The starting design, a 92-residue minibinder, lay with its first strand paired along a strand of its target, a pyrrolo-quinoline quinone repeat domain-containing protein from an Acidobacteriota bacterium. All structures and binding effects described here were computed, not measured, and may be mistaken.

Target sequence: MPIVEACMDLVPVPDGERGSLSSGVRWTVRPRPESDGNYGRLEAVNLETGDSTWIARQRAPQTTGTLVTAGGLVFAGALDRRIAAYDAGTGEQLWQTRLNEVPSAAPITYGVDGRQYLAVIVGSGGYQSGSYGVMVPEIKNPPDRGAALWVFELN

Starting binder sequence: DILRPVDVFDDPGSNIATVPVGPYRVVMPKKKGSRRVFFAIGRIKSPENADEELKELAEKMKEVLRKKYGYSDDITVTASLDEDDNVIVTVN

Predicted structure:
């Protein structure tokens, strides 16, 4: 379960001045104090007890839902344009790659002729790129990014 | 590696494309502009040969800029890693 660990300071702006996202308030975002400077928390939770099985933290918040595979991998995308794989049992990050844009939807897997693939949608549309850039400005991304579908093969 | 990229499908409505340049895919604007920094998606095959791989990327990228985007022959093109280990190409 991806969780954003952040605190906000909200300050009203005077009439006629621009707030954050044109909202009439200005906000500043920082990591939650207990998160050691990290916004991203991926947590495996036992649904019967509510206890954490494991927690994986990272600087950038996750921007997607998760994909859990039968092979014991968890995939999630993040605001720093990464898609990463974690061990489902331990939360250890096993793999990552950088993409041209922020992942915007949970990945999918599929098989063709005995080969397995992962498909990841990235895009600058709507909430993900606009809101996160204002809410978490210390996570910097290059300008002039574009929507794409990335396909990977599992080896 | 657990996974490797095999395809990229750019959104037709996007103002960018991913263009193959050697073993990399470079994020390119569809229209010529004043852009000086480009991301290259890919990885260094061999850390001990990283400088040579980046130099080859820069040479191939100069060809793409000259032939497809109309840049002059007198541009300087370099390739490097940024503080987050992204492969970038810079034009001066």

Backbone hydrogen bonds joined the binder's Arg4, Val6, Asp7 and Phe9 to the target's Glu153, Val151 and Leu149. The binder's Leu3 sat among the target's Phe75, Trp95, Leu118, Phe152 and Leu154, while its Pro5, Val8 and Ile41 gathered around the target's Trp150. Each trial changed the binder and was compared with the running best, initially this design.

In trial 1, the Ile41Thr variant, modelled in complex with the target, was seemingly a stronger binder. Both side chains touched the target's Trp150 from the binder's fourth strand. After the change, the binder's Val27 also reached that ring, and its Asp84 formed a salt bridge with the target's Arg82. Threonine is branched like isoleucine but smaller, so it may have let its neighbours settle closer. This variant became the running best.

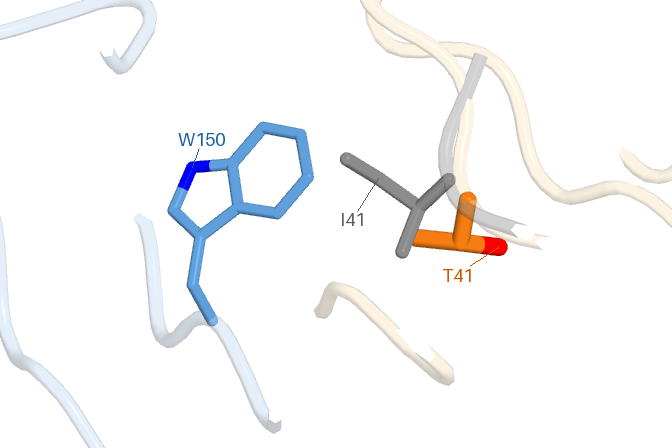
Ile41Thr beside the target's Trp150, with the old binder laid onto the new pose, the old side chain gray, the new one orange and target residues blue. Throughout, dashed lines are the polar contacts of just the one model drawn; the discussion ignores those that don't recur across predictions.

In trial 2, Val8Ala was expected to weaken the complex greatly. Val8, on the first strand, had rested against the target's Trp150, and with alanine the binder could not be placed reliably. The lost methyl groups probably supplied important cover for the indole ring. Valine stayed.

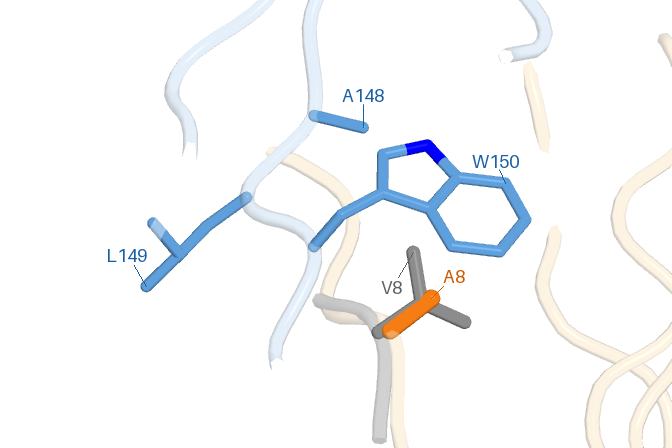
Val8Ala with the target's Ala148, Leu149 and Trp150.

Trial 3 evaluated Asp11Leu, which was predicted to bind more strongly than the running best. This loop position kept its backbone hydrogen bond and contact with the target's Ala147, and leucine extended to Ala148. The binder's Ser14 also came against Ala147. A nonpolar side chain plausibly suited these alanines better than a carboxylate, which is costly to strip of water. The change was carried forward.

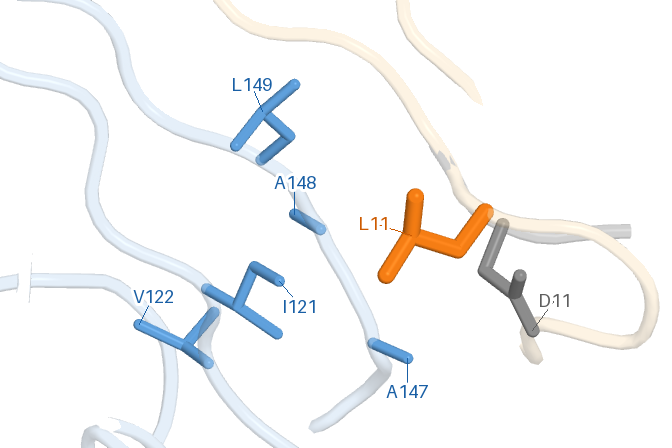
Asp11Leu with the target's Ile121, Val122, Ala147, Ala148 and Leu149.

In trial 4, Asp1Ser + Ile2Leu + Thr41Val made for a better predicted binder. Positions 1 and 2 kept their hydrogen bonds to the target's Asn155. Leu2 stayed against the target's Trp95 but traded Leu94 for Leu73, and Val41 still met Trp150. The binder's Arg43 gained a salt bridge to the target's Glu153, although its Phe9 and Val27 lost some nonpolar contact. Since the changes came together, none could be credited alone. All three entered the running best.

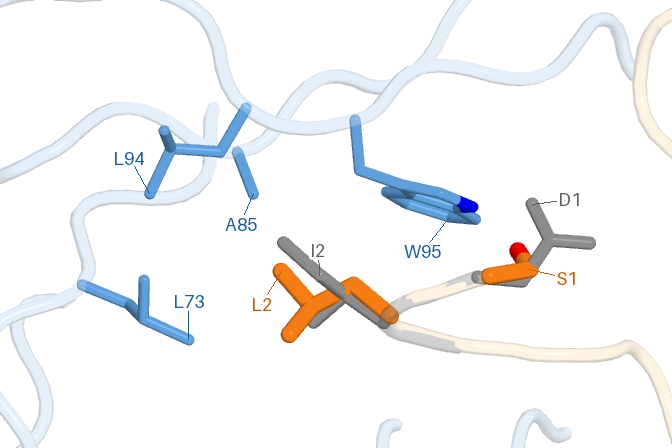
Ile2Leu and Asp1Ser with the target's Leu73, Ala85, Leu94 and Trp95.

In trial 5, Asn15Arg left predicted binding essentially unchanged. Either side chain at this loop position only grazed the target's Arg145 and Gly146, so the added length and charge apparently found little to work with. The binder's Arg35 gained contact with the target's Asp144, to no evident benefit. Asn15 was retained.

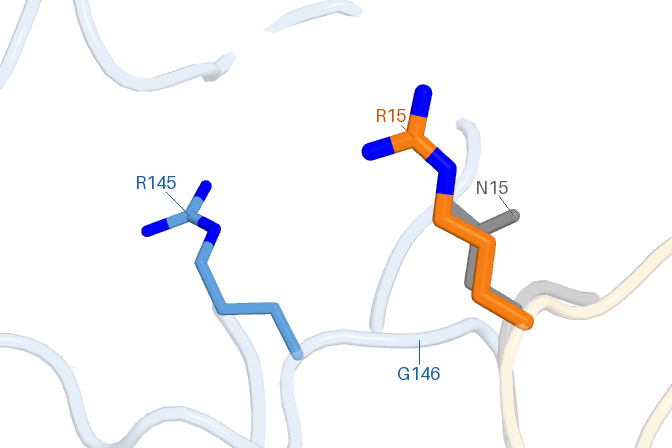
Asn15Arg near the target's Arg145 and Gly146.

For predicted binding, Leu3Met in trial 6 was inconsequential. Methionine occupied the same hydrophobic pocket as leucine and also touched the target's Glu153, while the backbone hydrogen bond to Trp95 disappeared. The pocket seemed to accept a flexible nonpolar chain of similar size. Leucine remained.

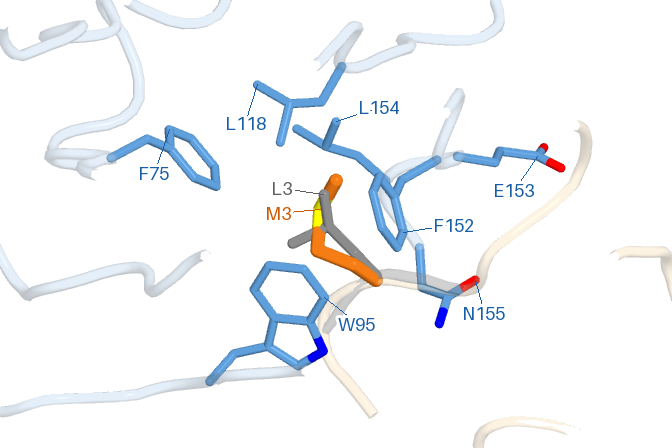
Leu3Met among the target's Phe75, Trp95, Leu118, Phe152, Glu153 and Leu154.

In trial 7, the modelled Arg4Val variant was seemingly no different as a binder. Valine lost the salt bridge to the target's Glu153 but preserved the backbone pairing with it, and the binder's Phe9 regained contact with the target's Leu149. The backbone probably mattered more here than the charge, since exposed salt bridges often contribute little. The running best stood.

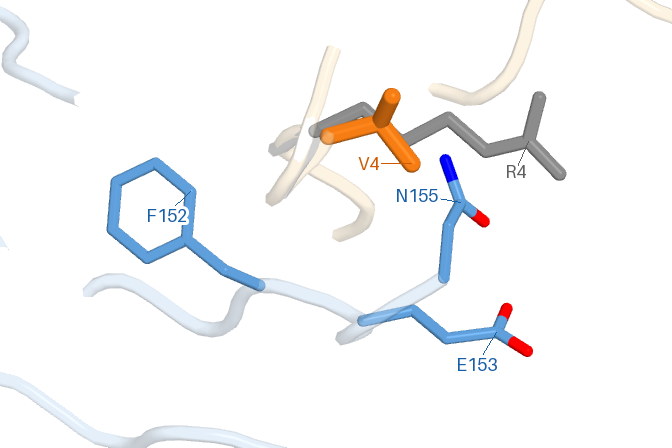
Arg4Val with the target's Phe152, Glu153 and Asn155.

In trial 8, Leu2Val + Leu3Ile + Arg4His was expected to leave the complex about as strong as before. Val2 no longer reached the target's Leu73 or Trp95. Ile3 stayed in the pocket but lost Leu118 and the hydrogen bond to Trp95, and His4 lay against Glu153 without a salt bridge. The binder's Ser1 also let go of the target's Asn155. Backbone pairing at positions 2 and 4 survived, which may explain the tolerance. The changes were not adopted.

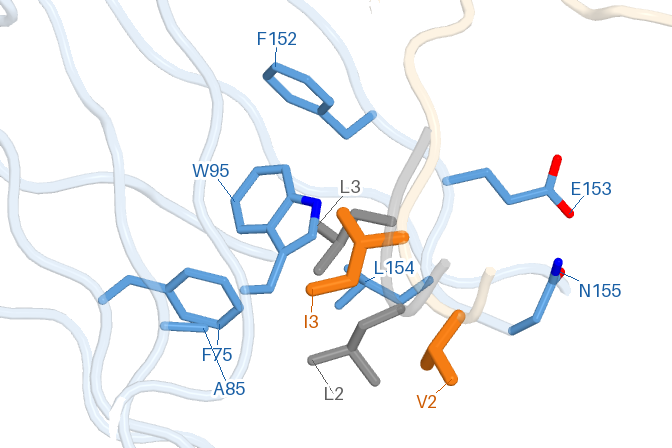
Leu3Ile and Leu2Val with the target's Phe75, Trp95, Phe152 and Leu154.

Trial 9 tested Pro5Arg, and this binder was computed to bind more weakly than the running best. Like proline, arginine touched the target's Trp150 and Phe152, and it added hydrogen bonds to Thr97 and the backbone of Arg98. However, the binder's Arg43 lost its salt bridge to Glu153, and its Asp84 lost contact with Thr97. Compact, rigid proline may have fitted this aromatic surface in a way that new hydrogen bonds could not replace. Pro5 was kept.

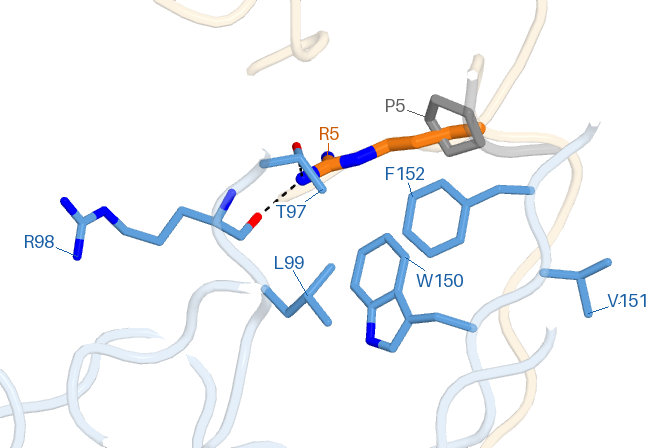
Pro5Arg with the target's Thr97, Arg98, Trp150 and Phe152.

In trial 10, Ile16Val made for an essentially unchanged binder in the prediction. Both residues met the target's Gly146 from the second strand, so isoleucine's extra methyl group appeared dispensable. The running best kept Ile16.

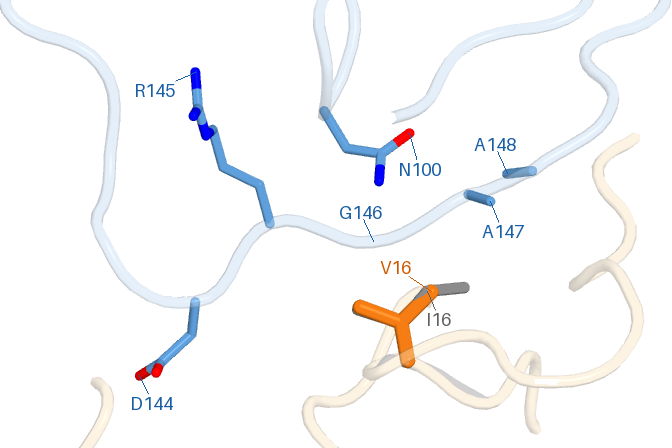
Ile16Val near the target's Arg145, Gly146 and Ala147.

In trial 11, Ile16Tyr weakened predicted binding. Tyrosine left the target's Gly146 for Arg145 and Glu101, hydrogen bonding to the latter. The neighbouring binder loop rearranged its contacts: Ser14 moved from the target's Ala147 to Gly146, Asn15 formed a backbone hydrogen bond with Arg145, and Leu11 reached Leu149. Given that valine was tolerated, the bulky ring may have pushed this loop into a less favorable fit. The change was dropped.

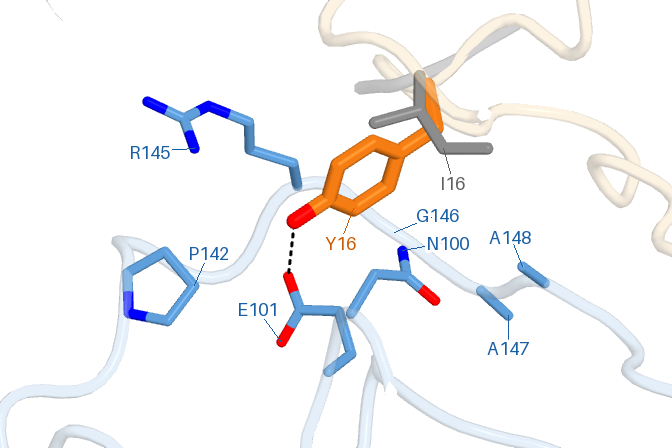
Ile16Tyr with the target's Glu101, Arg145, Gly146 and Ala147.

For predicted binding, Leu2Tyr + Pro5Ile + Phe39His in trial 12 was very harmful. Tyr2 exchanged the target's Leu73 for Leu94, and Ile5 kept proline's aromatic partners. On the fourth strand, Phe39 had touched the target's Leu99, Asn100 and Trp150, whereas His39 lost Asn100 and hydrogen bonded to the backbone of Arg98. The binder's Arg43 again lost its salt bridge, despite new nonpolar contacts elsewhere. Removing proline or placing a more polar ring by Trp150 could have been costly, but no change was isolated. None was carried forward.

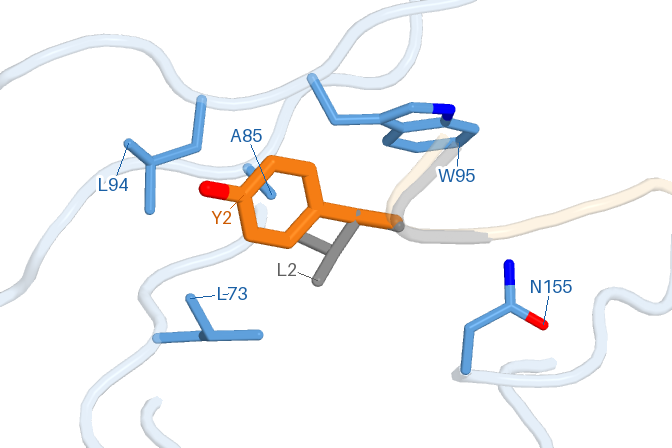
Leu2Tyr with the target's Leu73, Leu94, Trp95 and Asn155.

In trial 13, the Asn86Met variant appeared in the model to bind about as well as the running best. On the sixth strand, asparagine had hydrogen bonded to the target's Thr97 and the backbone of Arg98. Methionine instead leaned on Thr97 and Trp150, perhaps an even trade of polar for nonpolar contact. Asn86 stayed.

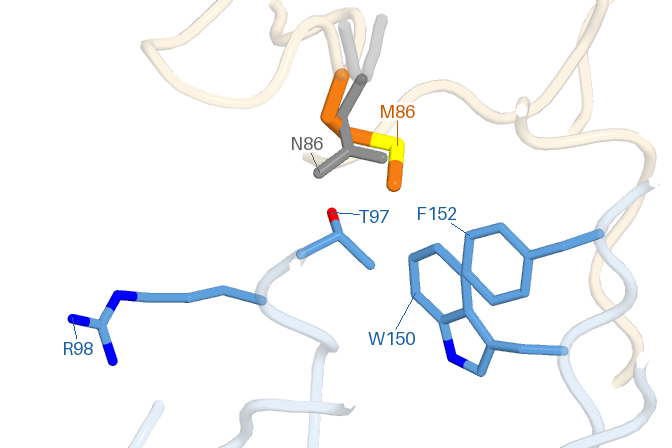
Asn86Met with the target's Thr97, Arg98, Trp150 and Phe152.

In trial 14, Asp10Leu was expected to weaken the complex severely. Asp10, at the end of the first strand, had only brushed the target's Ala147 and Ala148, and leucine brushed just Ala147. The binder's Arg43 lost its salt bridge, while its Phe9 and Val27 gained contacts. These shifts did not explain so large an effect, though aspartate might have helped shape the following loop. It was retained.

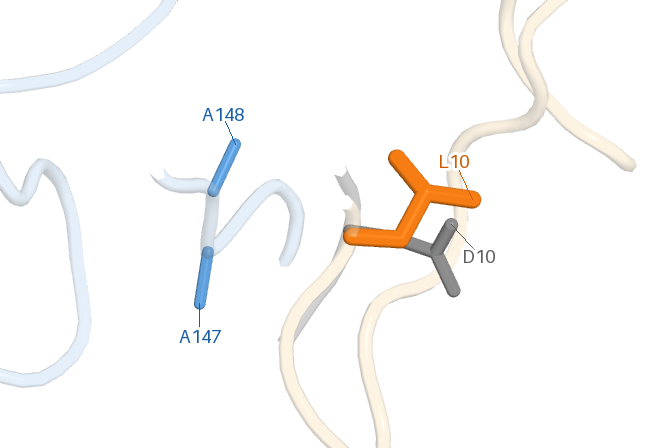
Asp10Leu near the target's Ala147 and Ala148.

Trial 15 evaluated Val8Gly, which was predicted to bind far more weakly than the running best. Glycine hardly reached the target's Leu149 and Trp150. The binder's Thr18, Arg25 and Val27 came against Trp150, but its Phe39 lost that contact and its Arg43 lost the salt bridge. Together with the alanine result, this suggested that position 8 needed enough bulk to seat the ring, and glycine may also have loosened the strand. Valine remained.

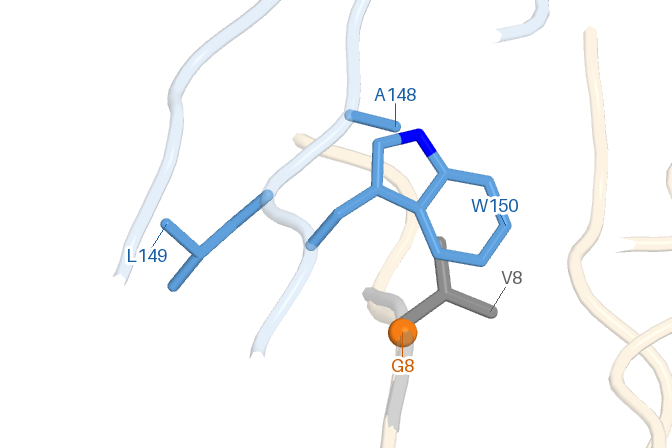
Val8Gly with the target's Ala148, Leu149 and Trp150.

The best design overall came from trial 4 and differed from the start by Asp1Ser + Ile2Leu + Asp11Leu + Ile41Val. It was predicted to bind far better than the starting design, with a confidently modelled interface.

Final binder sequence: SLLRPVDVFDLPGSNIATVPVGPYRVVMPKKKGSRRVFFAVGRIKSPENADEELKELAEKMKEVLRKKYGYSDDITVTASLDEDDNVIVTVN

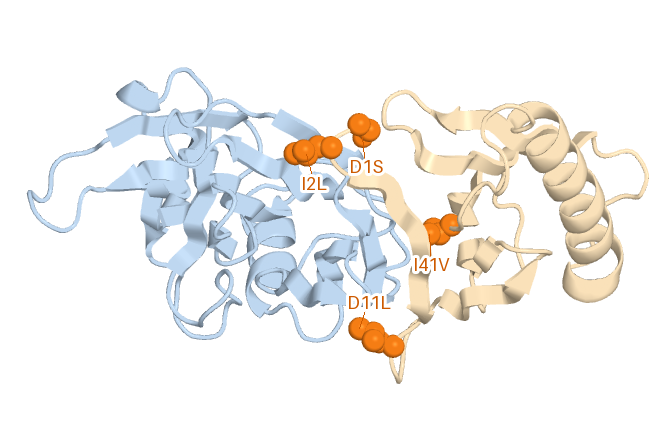
The final complex, with the target pale blue, the binder pale orange and side chains that differ from the start as orange spheres.

Taken together, the predictions favored a binder whose first strand paired with the target from Leu149 to Glu153, with nonpolar side chains surrounding the target's Trp150. In the binder, that meant valine at 8, proline at 5 and a small branched residue at 41, with Phe39 retained though never changed alone. They also favored a medium-sized hydrophobic residue at 3 for the pocket by the target's Trp95 and Phe152, leucine at 11 against its Ala147 and Ala148, and isoleucine or valine at 16. Binder positions 4, 15 and 86 tolerated quite different chemistry. The predictions argued against shrinking Val8, putting arginine at 5 or tyrosine at 16, and replacing Asp10 with leucine, however little that aspartate touched the target.